# Substitutions in a minibinder against a putative adenylate kinase

The surface covered by the binder comprised a short strand and several helices and loops of a putative adenylate kinase from Euryarchaeota, mixing charged side chains with aromatic and aliphatic ones. Structures and outcomes alike reflected a computational model's view of the interface, and none was measured in a laboratory.

Target sequence: MDIALTGTPGTGKTSVANILKRALPDFNVVHLNEFLIDKKLYEGRDEKRDSYMVDVDRLRKEVKRYFKSKEDLIFEGHLSHYLDADLVIVLRTNPKILKKRLESKGYSKEKVRENVEAEALDVILIESLEIHEGKVREINTTNISVLDAAGKVKDIIMGRGDYEPGKIDWSEDFF

Starting binder, 64 residues: MLSRIPEGMTPEERFETRKELAREWIREYRPDVRVVKSLRQLLDWVYGDDADDDDLEDLERRLQ

In silico complex, binder last:
Amino acid sequence: MDIALTGTPGTGKTSVANILKRALPDFNVVHLNEFLIDKKLYEGRDEKRDSYMVDVDRLRKEVKRYFKSKEDLIFEGHLSHYLDADLVIVLRTNPKILKKRLESKGYSKEKVRENVEAEALDVILIESLEIHEGKVREINTTNISVLDAAGKVKDIIMGRGDYEPGKIDWSEDFF
Amino acid sequence: MLSRIPEGMTPEERFETRKELAREWIREYRPDVRVVKSLRQLLDWVYGDDADDDDLEDLERRLQ
Repeated sequence: MDIALTGTPGTGKTSVANILKRALPDFNVVHLNEFLIDKKLYEGRDEKRDSYMVDVDRLRKEVKRYFKSKEDLIFEGHLSHYLDADLVIVLRTNPKILKKRLESKGYSKEKVRENVEAEALDVILIESLEIHEGKVREINTTNISVLDAAGKVKDIIMGRGDYEPGKIDWSEDFF
Repeated sequence: MLSRIPEGMTPEERFETRKELAREWIREYRPDVRVVKSLRQLLDWVYGDDADDDDLEDLERRLQ
């Protein structure tokens, strides 16, 4: 069973994934950022957007090639929903909280606005739903601990609870 | 874009509106072939939320 753990930057994906290494010892947790760097899958820098370019089609092909003989994988990263997966779990965080986190980490005003807007508009959820019909779940991580969020990820993997997508609507809170 | 979500709609209608605005966001910020990631996002990916200046220097070396 291959799982994509995704979400807007700042939603706690990496922290949750680190807990899952202990909580799900039969799964291999893969941080896509490390894979991407180790395989040199970035192509250059967009200086206007303070960003590095990533070819998601090449990323998907390299992941499939490298892990083809392995089972029970969790791919953690904000691009993981572009991979082939049996289950896609989207972490969601209130955009006002996300804004504070991204600002405290030194993101530019433009990049903060870009990511906060993406979360408020459900961008990663929508991308996930268009790629993986019937395989998507979402977790509201607002006001819960990393440990509690990891527990919810584990519940989804075990087929427990109601985490059907489309129930989180930030537009009322953001305006 | 966010100001374009009308008040008074049903949850389902608001979701369809957000879906259309999300597609506009994707067209503007995610070219068909490539998705971009900032240096700050890469730093957080590699070293976690508490990355320091040594981690930043290491990341910059690895990207050259």

The starting binder, which the model could not place reliably, served as the first lead. Each mutant was made from the current lead and compared with it.

## Arg40 to Gln

The Arg40 to Gln mutant seemingly matched the starting binder in predicted affinity. The substitution removed a positive charge from the second helix, but neither version docked convincingly, leaving no contacts to compare.

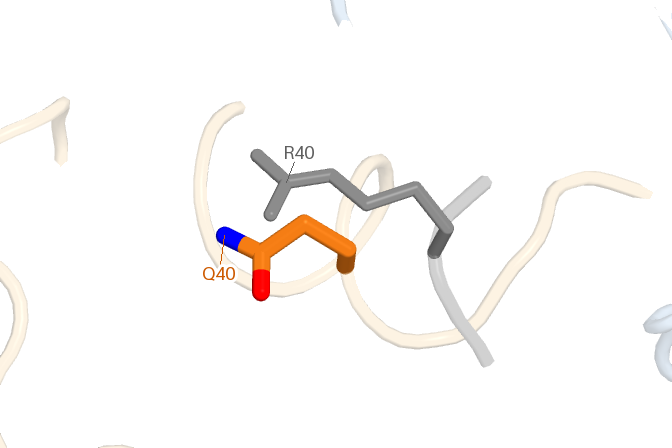
Arg40 to Gln, with the old binder laid onto the new pose, the old side chain gray and the new orange; target residues, blue in close-ups, are too distant to appear. Throughout, dashed lines are the polar contacts of just the one model drawn; the text goes by what most predictions agree on, which may be fewer bonds.

## Glu7 to Arg and Gln41 to Glu

Glu7 to Arg with Gln41 to Glu read as a probable gain in predicted affinity, and this mutant became the current lead. A defined pose emerged. Glu41, in the second helix, formed a salt bridge with target Lys111, hydrogen-bonded to target Asn115 and lay against target Tyr107, while Arg7, in a loop, grazed target Phe175. Charge pairing at position 41 was a plausible explanation, although neither substitution was tested alone.

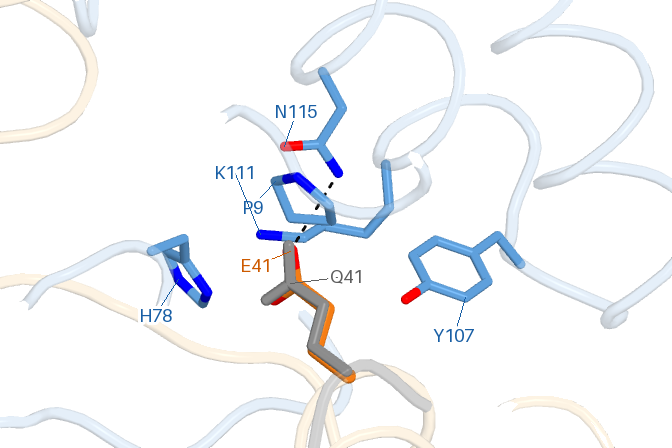
Gln41 to Glu, with target Tyr107, Lys111 and Asn115.

## Asp49 to Glu

After Asp49 to Glu, computed affinity was essentially unchanged. The loop aspartate had formed a salt bridge with target Lys105, which the longer glutamate only brushed, suggesting that this pairing contributed little.

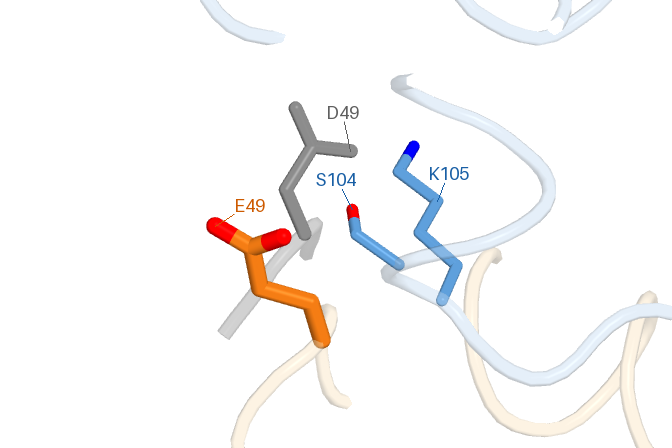
Asp49 to Glu, with target Ser104 and Lys105.

## Arg18 to Tyr

The Arg18 to Tyr mutant was predicted to bind less tightly than the current lead. From the first helix, arginine had formed salt bridges with both Asp122 and Asp169 of the target. Tyrosine offered no positive charge to this acidic pair, which probably explained why the pose became uncertain.

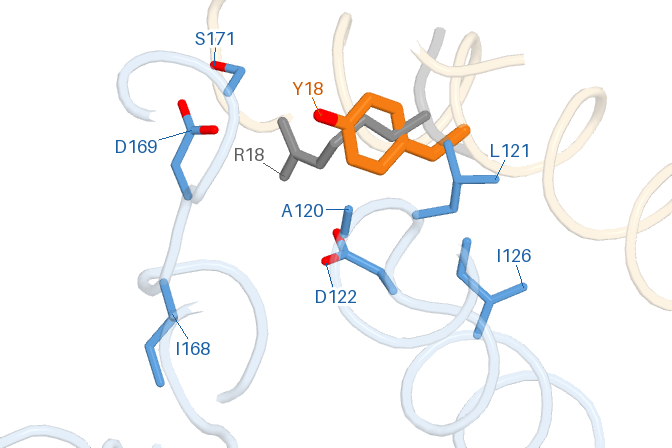
Arg18 to Tyr, with target Asp122, Asp169 and their neighbours.

## Ala22 to Phe and Arg30 to Gly

Ala22 to Phe with Arg30 to Gly appeared to lower predicted affinity, and no reliable pose remained. Ala22, in the first helix, had nestled against target Val123 and Ile126, where a phenyl ring may not have fitted. Arg30, in a loop, had provided a salt bridge to target Glu127 and a hydrogen bond to target Tyr82, both beyond glycine's side-chain capacity. Either change could have been responsible.

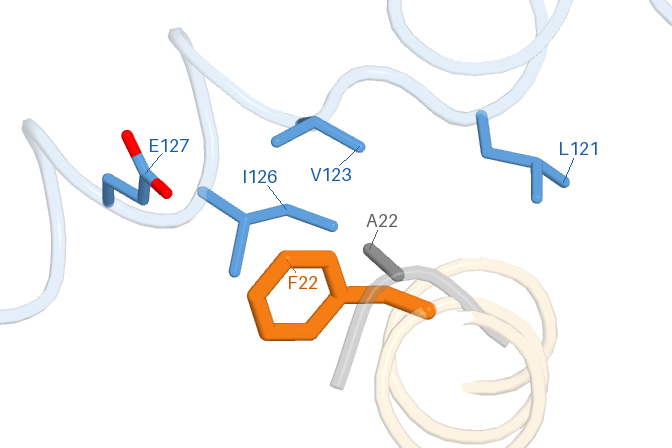
Ala22 to Phe, with target Leu121, Val123, Ile126 and Glu127.

## Arg18 to Pro and Leu21 to Ala

The reading for Arg18 to Pro with Leu21 to Ala was a large loss of predicted affinity, with no dependable pose. Proline removed the charge facing the target's two aspartates and may have distorted the first helix, while alanine shortened a side chain that had covered target Leu121. Their shares of the loss could not be separated.

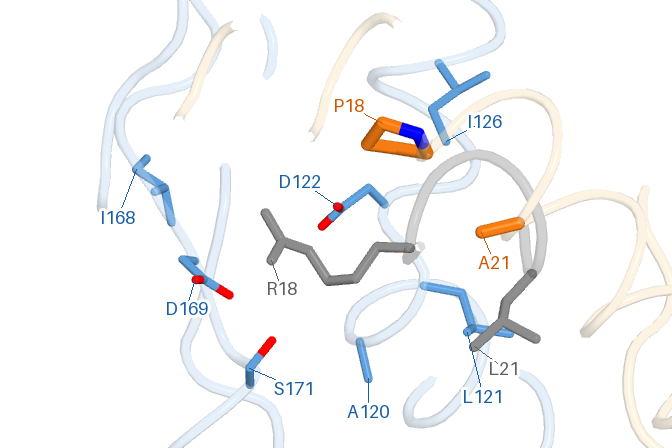
Arg18 to Pro and Leu21 to Ala, with target Leu121, Asp122 and Asp169.

## Leu42 to Ile

With Leu42 changed to Ile, modelled affinity rose, and the substitution was carried forward. Leucine, in the second helix, had contacted target Tyr52; isoleucine reached target Tyr42 as well. Binder Lys37, Leu39 and Arg40 also gained contacts with target Tyr42, Asp50 and Gly106, respectively, suggesting that the differently branched side chain seated the whole segment better.

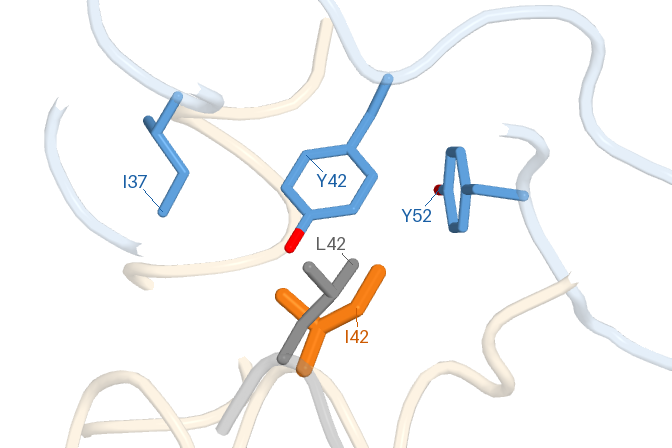
Leu42 to Ile, with target Ile37, Tyr42 and Tyr52.

## Leu59 to Phe

The Leu59 to Phe mutant was expected to bind about as tightly as the current lead. Leucine, in the third helix, had merely skimmed target Ile37, whereas phenylalanine lay against target Ile37, Tyr42 and Tyr52. However, binder Lys37 lost its contact with target Tyr42 and binder Asp49 its salt bridge, perhaps offsetting the extra packing.

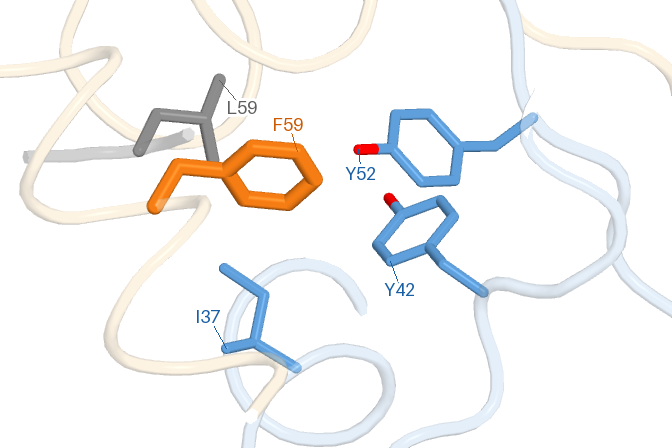
Leu59 to Phe, with target Ile37, Tyr42 and Tyr52.

## Arg18 to Leu and Leu63 to Gly

Arg18 to Leu with Leu63 to Gly seemingly left predicted affinity far below that of the current lead, and the pose unresolved. Position 18 again lost its charge, while glycine removed a third-helix side chain from target Tyr42 and Tyr52. The earlier tyrosine mutant implicated Arg18, but the cost of losing Leu63 remained unknown.

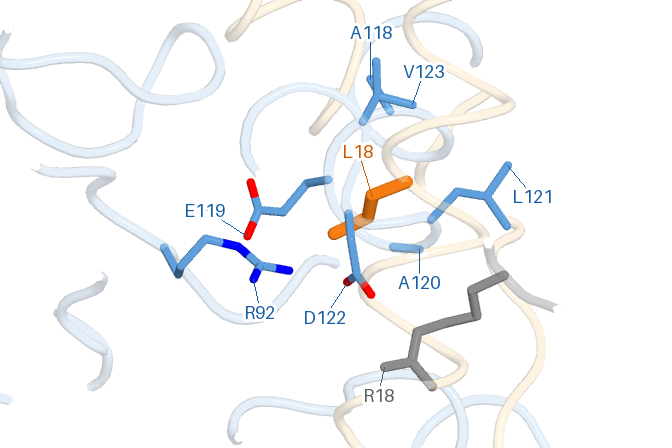
Arg18 to Leu, with the mutant laid onto the earlier design's pose near target Leu121, Asp122 and Val123.

## Ile5 to Val

Ile5 to Val probably made no real difference to computed affinity. Both residues at this loop position rested on target Ser171, so the extra carbon seemed dispensable. A new contact between binder Phe15 and target Leu125 brought no evident benefit.

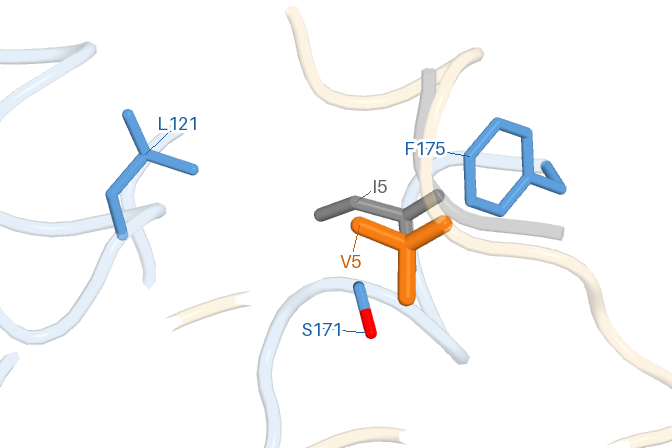
Ile5 to Val, with target Leu121, Ser171 and Phe175.

## Ala22 to Lys and Asp49 to Leu

After Ala22 to Lys and Asp49 to Leu, predicted affinity fell sharply, and the binder could no longer be placed with confidence. Lysine put a long, charged chain where alanine had met apolar target Val123, and leucine could not pair with target Lys105. Since that salt bridge had already seemed expendable, Lys22 was the likelier cause, though it was not isolated.

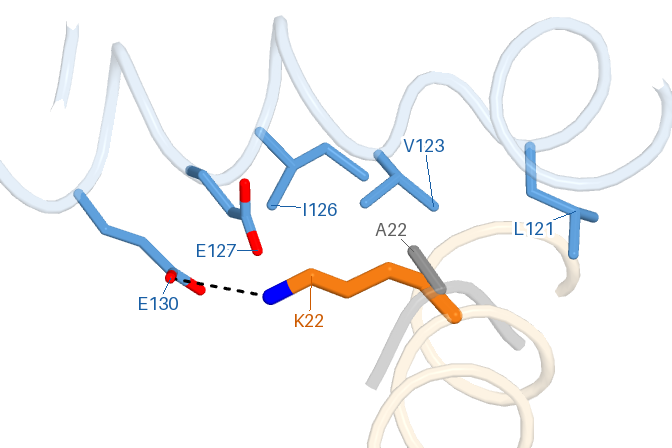
Ala22 to Lys, with target Val123, Ile126 and Glu127.

## Pro6 to Lys and Trp45 to Glu

The mutant combining Pro6 to Lys and Trp45 to Glu was predicted to bind more tightly and became the current lead. Lys6 lightly touched target Phe175, where the loop proline had made no lasting contact. Trp45, in the second helix, had lain against target Leu32, Asn33, Leu36, Gly77 and His78, with a backbone hydrogen bond to Asn33. Glutamate contacted and hydrogen-bonded to Asn33 alone, and binder Lys37 switched its hydrogen bond from target His78 to Asn33. A smaller polar residue may have suited this site, but the reduced packing did not explain the gain, and Lys6 could have contributed.

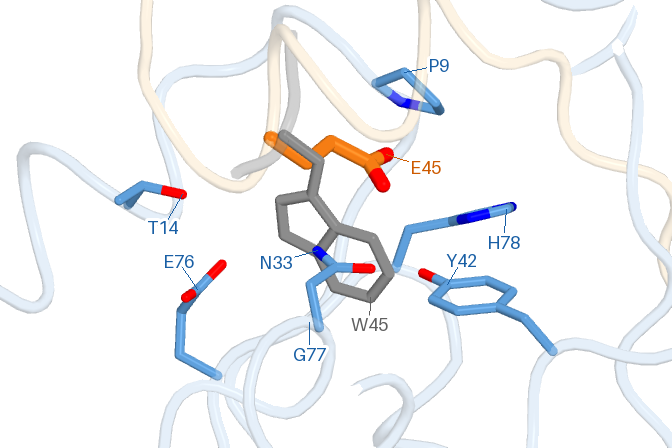
Trp45 to Glu, with target Asn33, Gly77 and His78.

## Leu2 to Ala

Leu2 to Ala apparently left modelled affinity where it was. Alanine gave up leucine's contacts with target Leu121 and Phe174, implying that this terminal loop residue bore little of the load.

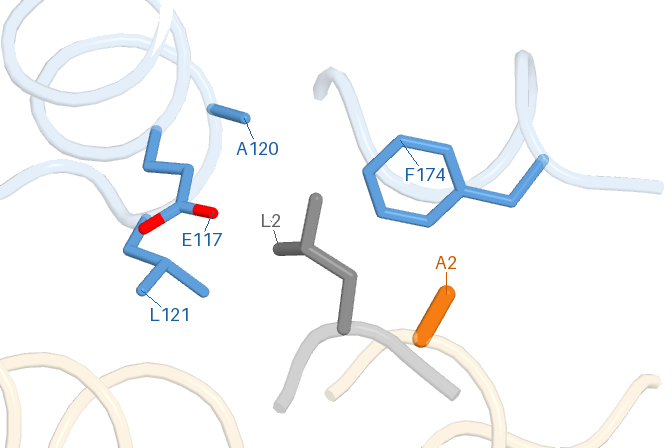
Leu2 to Ala, with target Leu121 and Phe174.

## Asp49 to Tyr

Asp49 to Tyr read as neutral for predicted affinity. Tyrosine made no persistent target contact, reinforcing the inference that the salt bridge from this position to target Lys105 was optional.

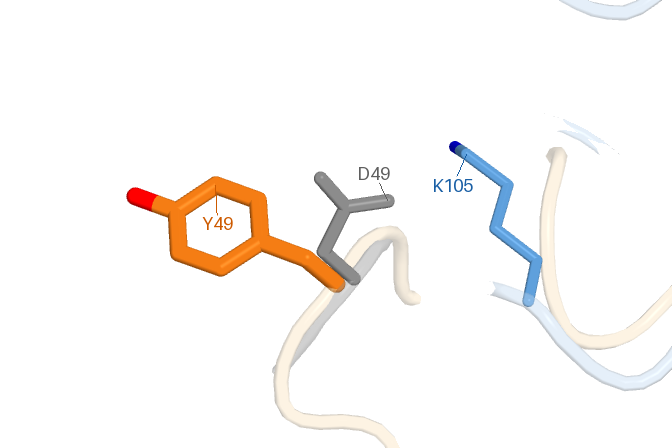
Asp49 to Tyr, with target Lys105.

## Ser38 to Gln

Following Ser38 to Gln, computed affinity was higher, and the substitution was retained. Serine, in the binder's strand, had scarcely reached target Asp50, Ser51 and Lys111. The longer glutamine hydrogen-bonded to target Ser108 and lay along Lys111, which presumably outweighed the lost hydrogen bond between binder Glu41 and target Asn115.

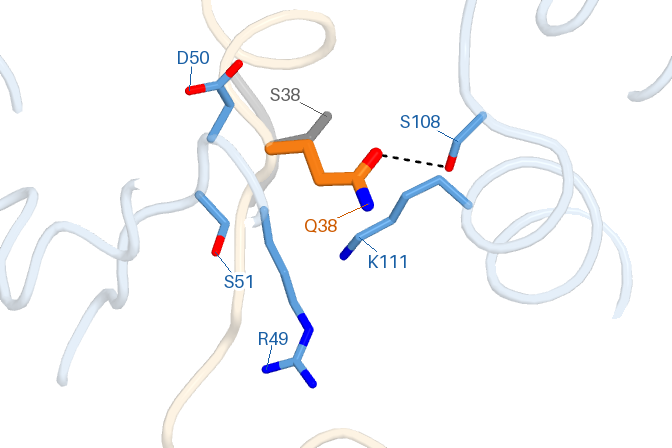
Ser38 to Gln, with target Asp50, Ser51, Ser108 and Lys111.

## Val33 to Gly

The Val33 to Gly mutant was predicted to bind far more tightly and became the current lead. Glycine, in the loop preceding the strand, kept the backbone hydrogen bond with target Val56 but shed valine's packing against target Val56 and Tyr82. Binder Lys37 regained its hydrogen bond to target His78. Relieved crowding or greater backbone freedom may have helped the strand settle; the contacts alone did not account for so large a gain.

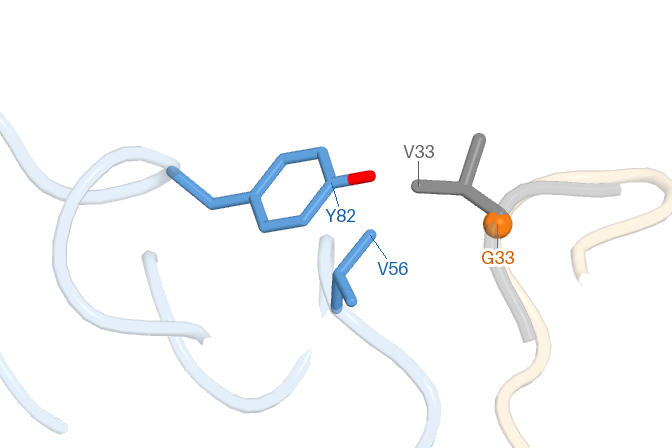
Val33 to Gly, with target Val56 and Tyr82.

## Ile5 to Met and Glu41 to Met

Ile5 to Met with Glu41 to Met seemingly reduced predicted affinity. Met5 added a contact with target Phe175, and Met41 one with target Pro9, but the salt bridge to target Lys111 disappeared. Binder Lys37 exchanged target His78 for other hydrogen-bond partners, and binder Arg40 and Asp44 lost some packing. The missing charge was a reasonable, though unisolated, explanation.

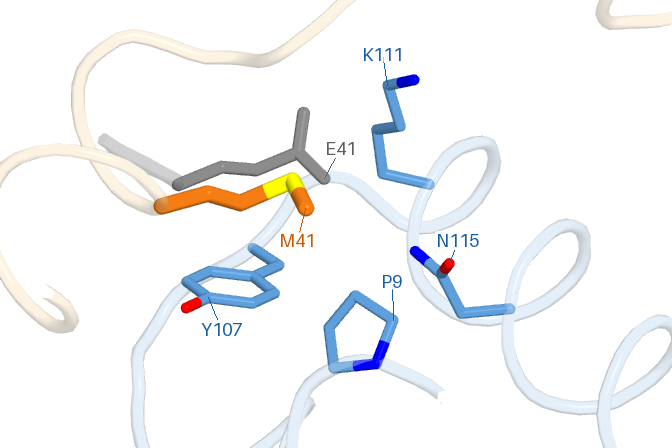
Glu41 to Met, with target Pro9, Tyr107, Lys111 and Asn115.

## Arg23 to Tyr and Arg40 to Tyr

Arg23 to Tyr with Arg40 to Tyr probably left modelled affinity unaltered. In the first helix, Tyr23 replaced a salt bridge to target Glu130 with a hydrogen bond and packing, also reaching target Ile126. Tyr40 lost arginine's contacts with target Gly106 and Tyr107, while binder Trp25 lost target Leu121 and binder Gln38 its hydrogen bond. Gains and losses may have cancelled.

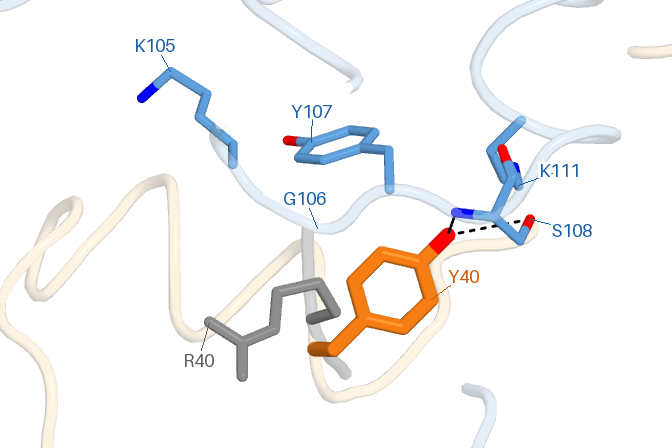
Arg40 to Tyr, with target Gly106, Tyr107 and their neighbours.

## Asp44 to Gln

After Asp44 to Gln, predicted affinity was about the same. This second-helix residue lost its salt bridge to target Lys105 but still lay against it and hydrogen-bonded to target Tyr107, suggesting that a neutral polar group sufficed.

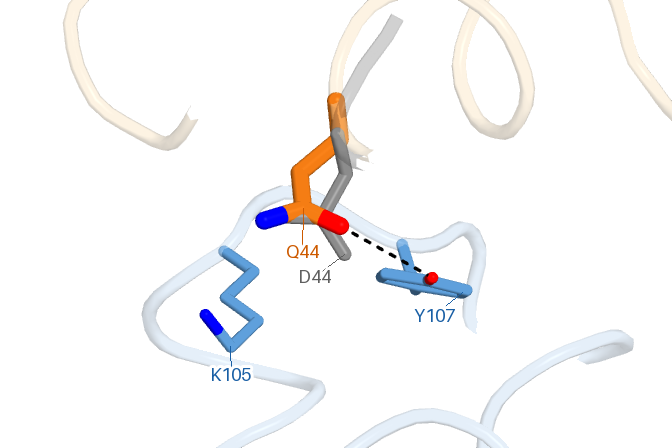
Asp44 to Gln, with target Lys105 and Tyr107.

## What the predictions favored

The best design was the Val33 to Gly mutant, which also carried Lys6, Arg7, Gln38, Glu41, Ile42 and Glu45. Its modelled interface was confident, and its predicted affinity far exceeded that of the starting binder.

Final sequence: MLSRIKRGMTPEERFETRKELAREWIREYRPDGRVVKQLREILDEVYGDDADDDDLEDLERRLQ

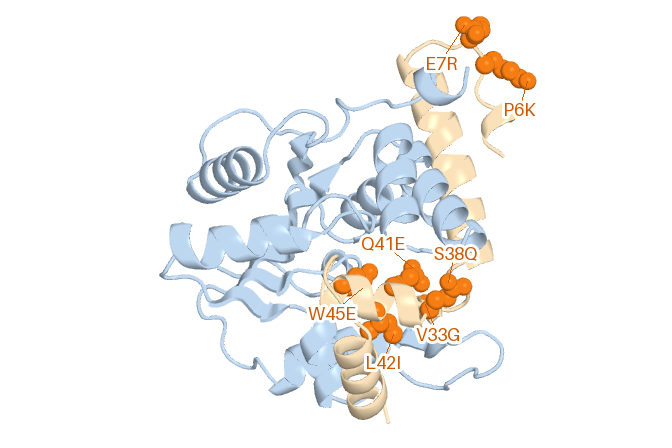
The final complex, with the target pale blue, the binder pale orange and side chains differing from the start as orange spheres.

Along the binder's first helix, the predictions favored a positive Arg18 facing target Asp122 and Asp169. Leu21, a small Ala22, Trp25 and Ile26 covered the apolar patch around target Leu121 and Val123, and the following Arg30 paired with target Glu127, although none of these was tested alone.

Binder Gly33, Val35, Lys37 and Leu39 formed backbone hydrogen bonds along the target from Val56 to Asp50. Here the predictions favored glycine over valine at 33, a longer polar side chain at 38 and isoleucine at 42 against the target's tyrosines, which Leu63 also contacted. An acid at 41 facing target Lys111 and a smaller polar residue at 45 were supported only by paired substitutions.

Positions 2, 5, 44, 49 and 59 tolerated change, and neither added packing nor salt bridges to target Lys105 reliably helped. The predictions argued most clearly against removing the charge at 18 and, more tentatively, against enlarging residue 22 or neutralizing residue 41.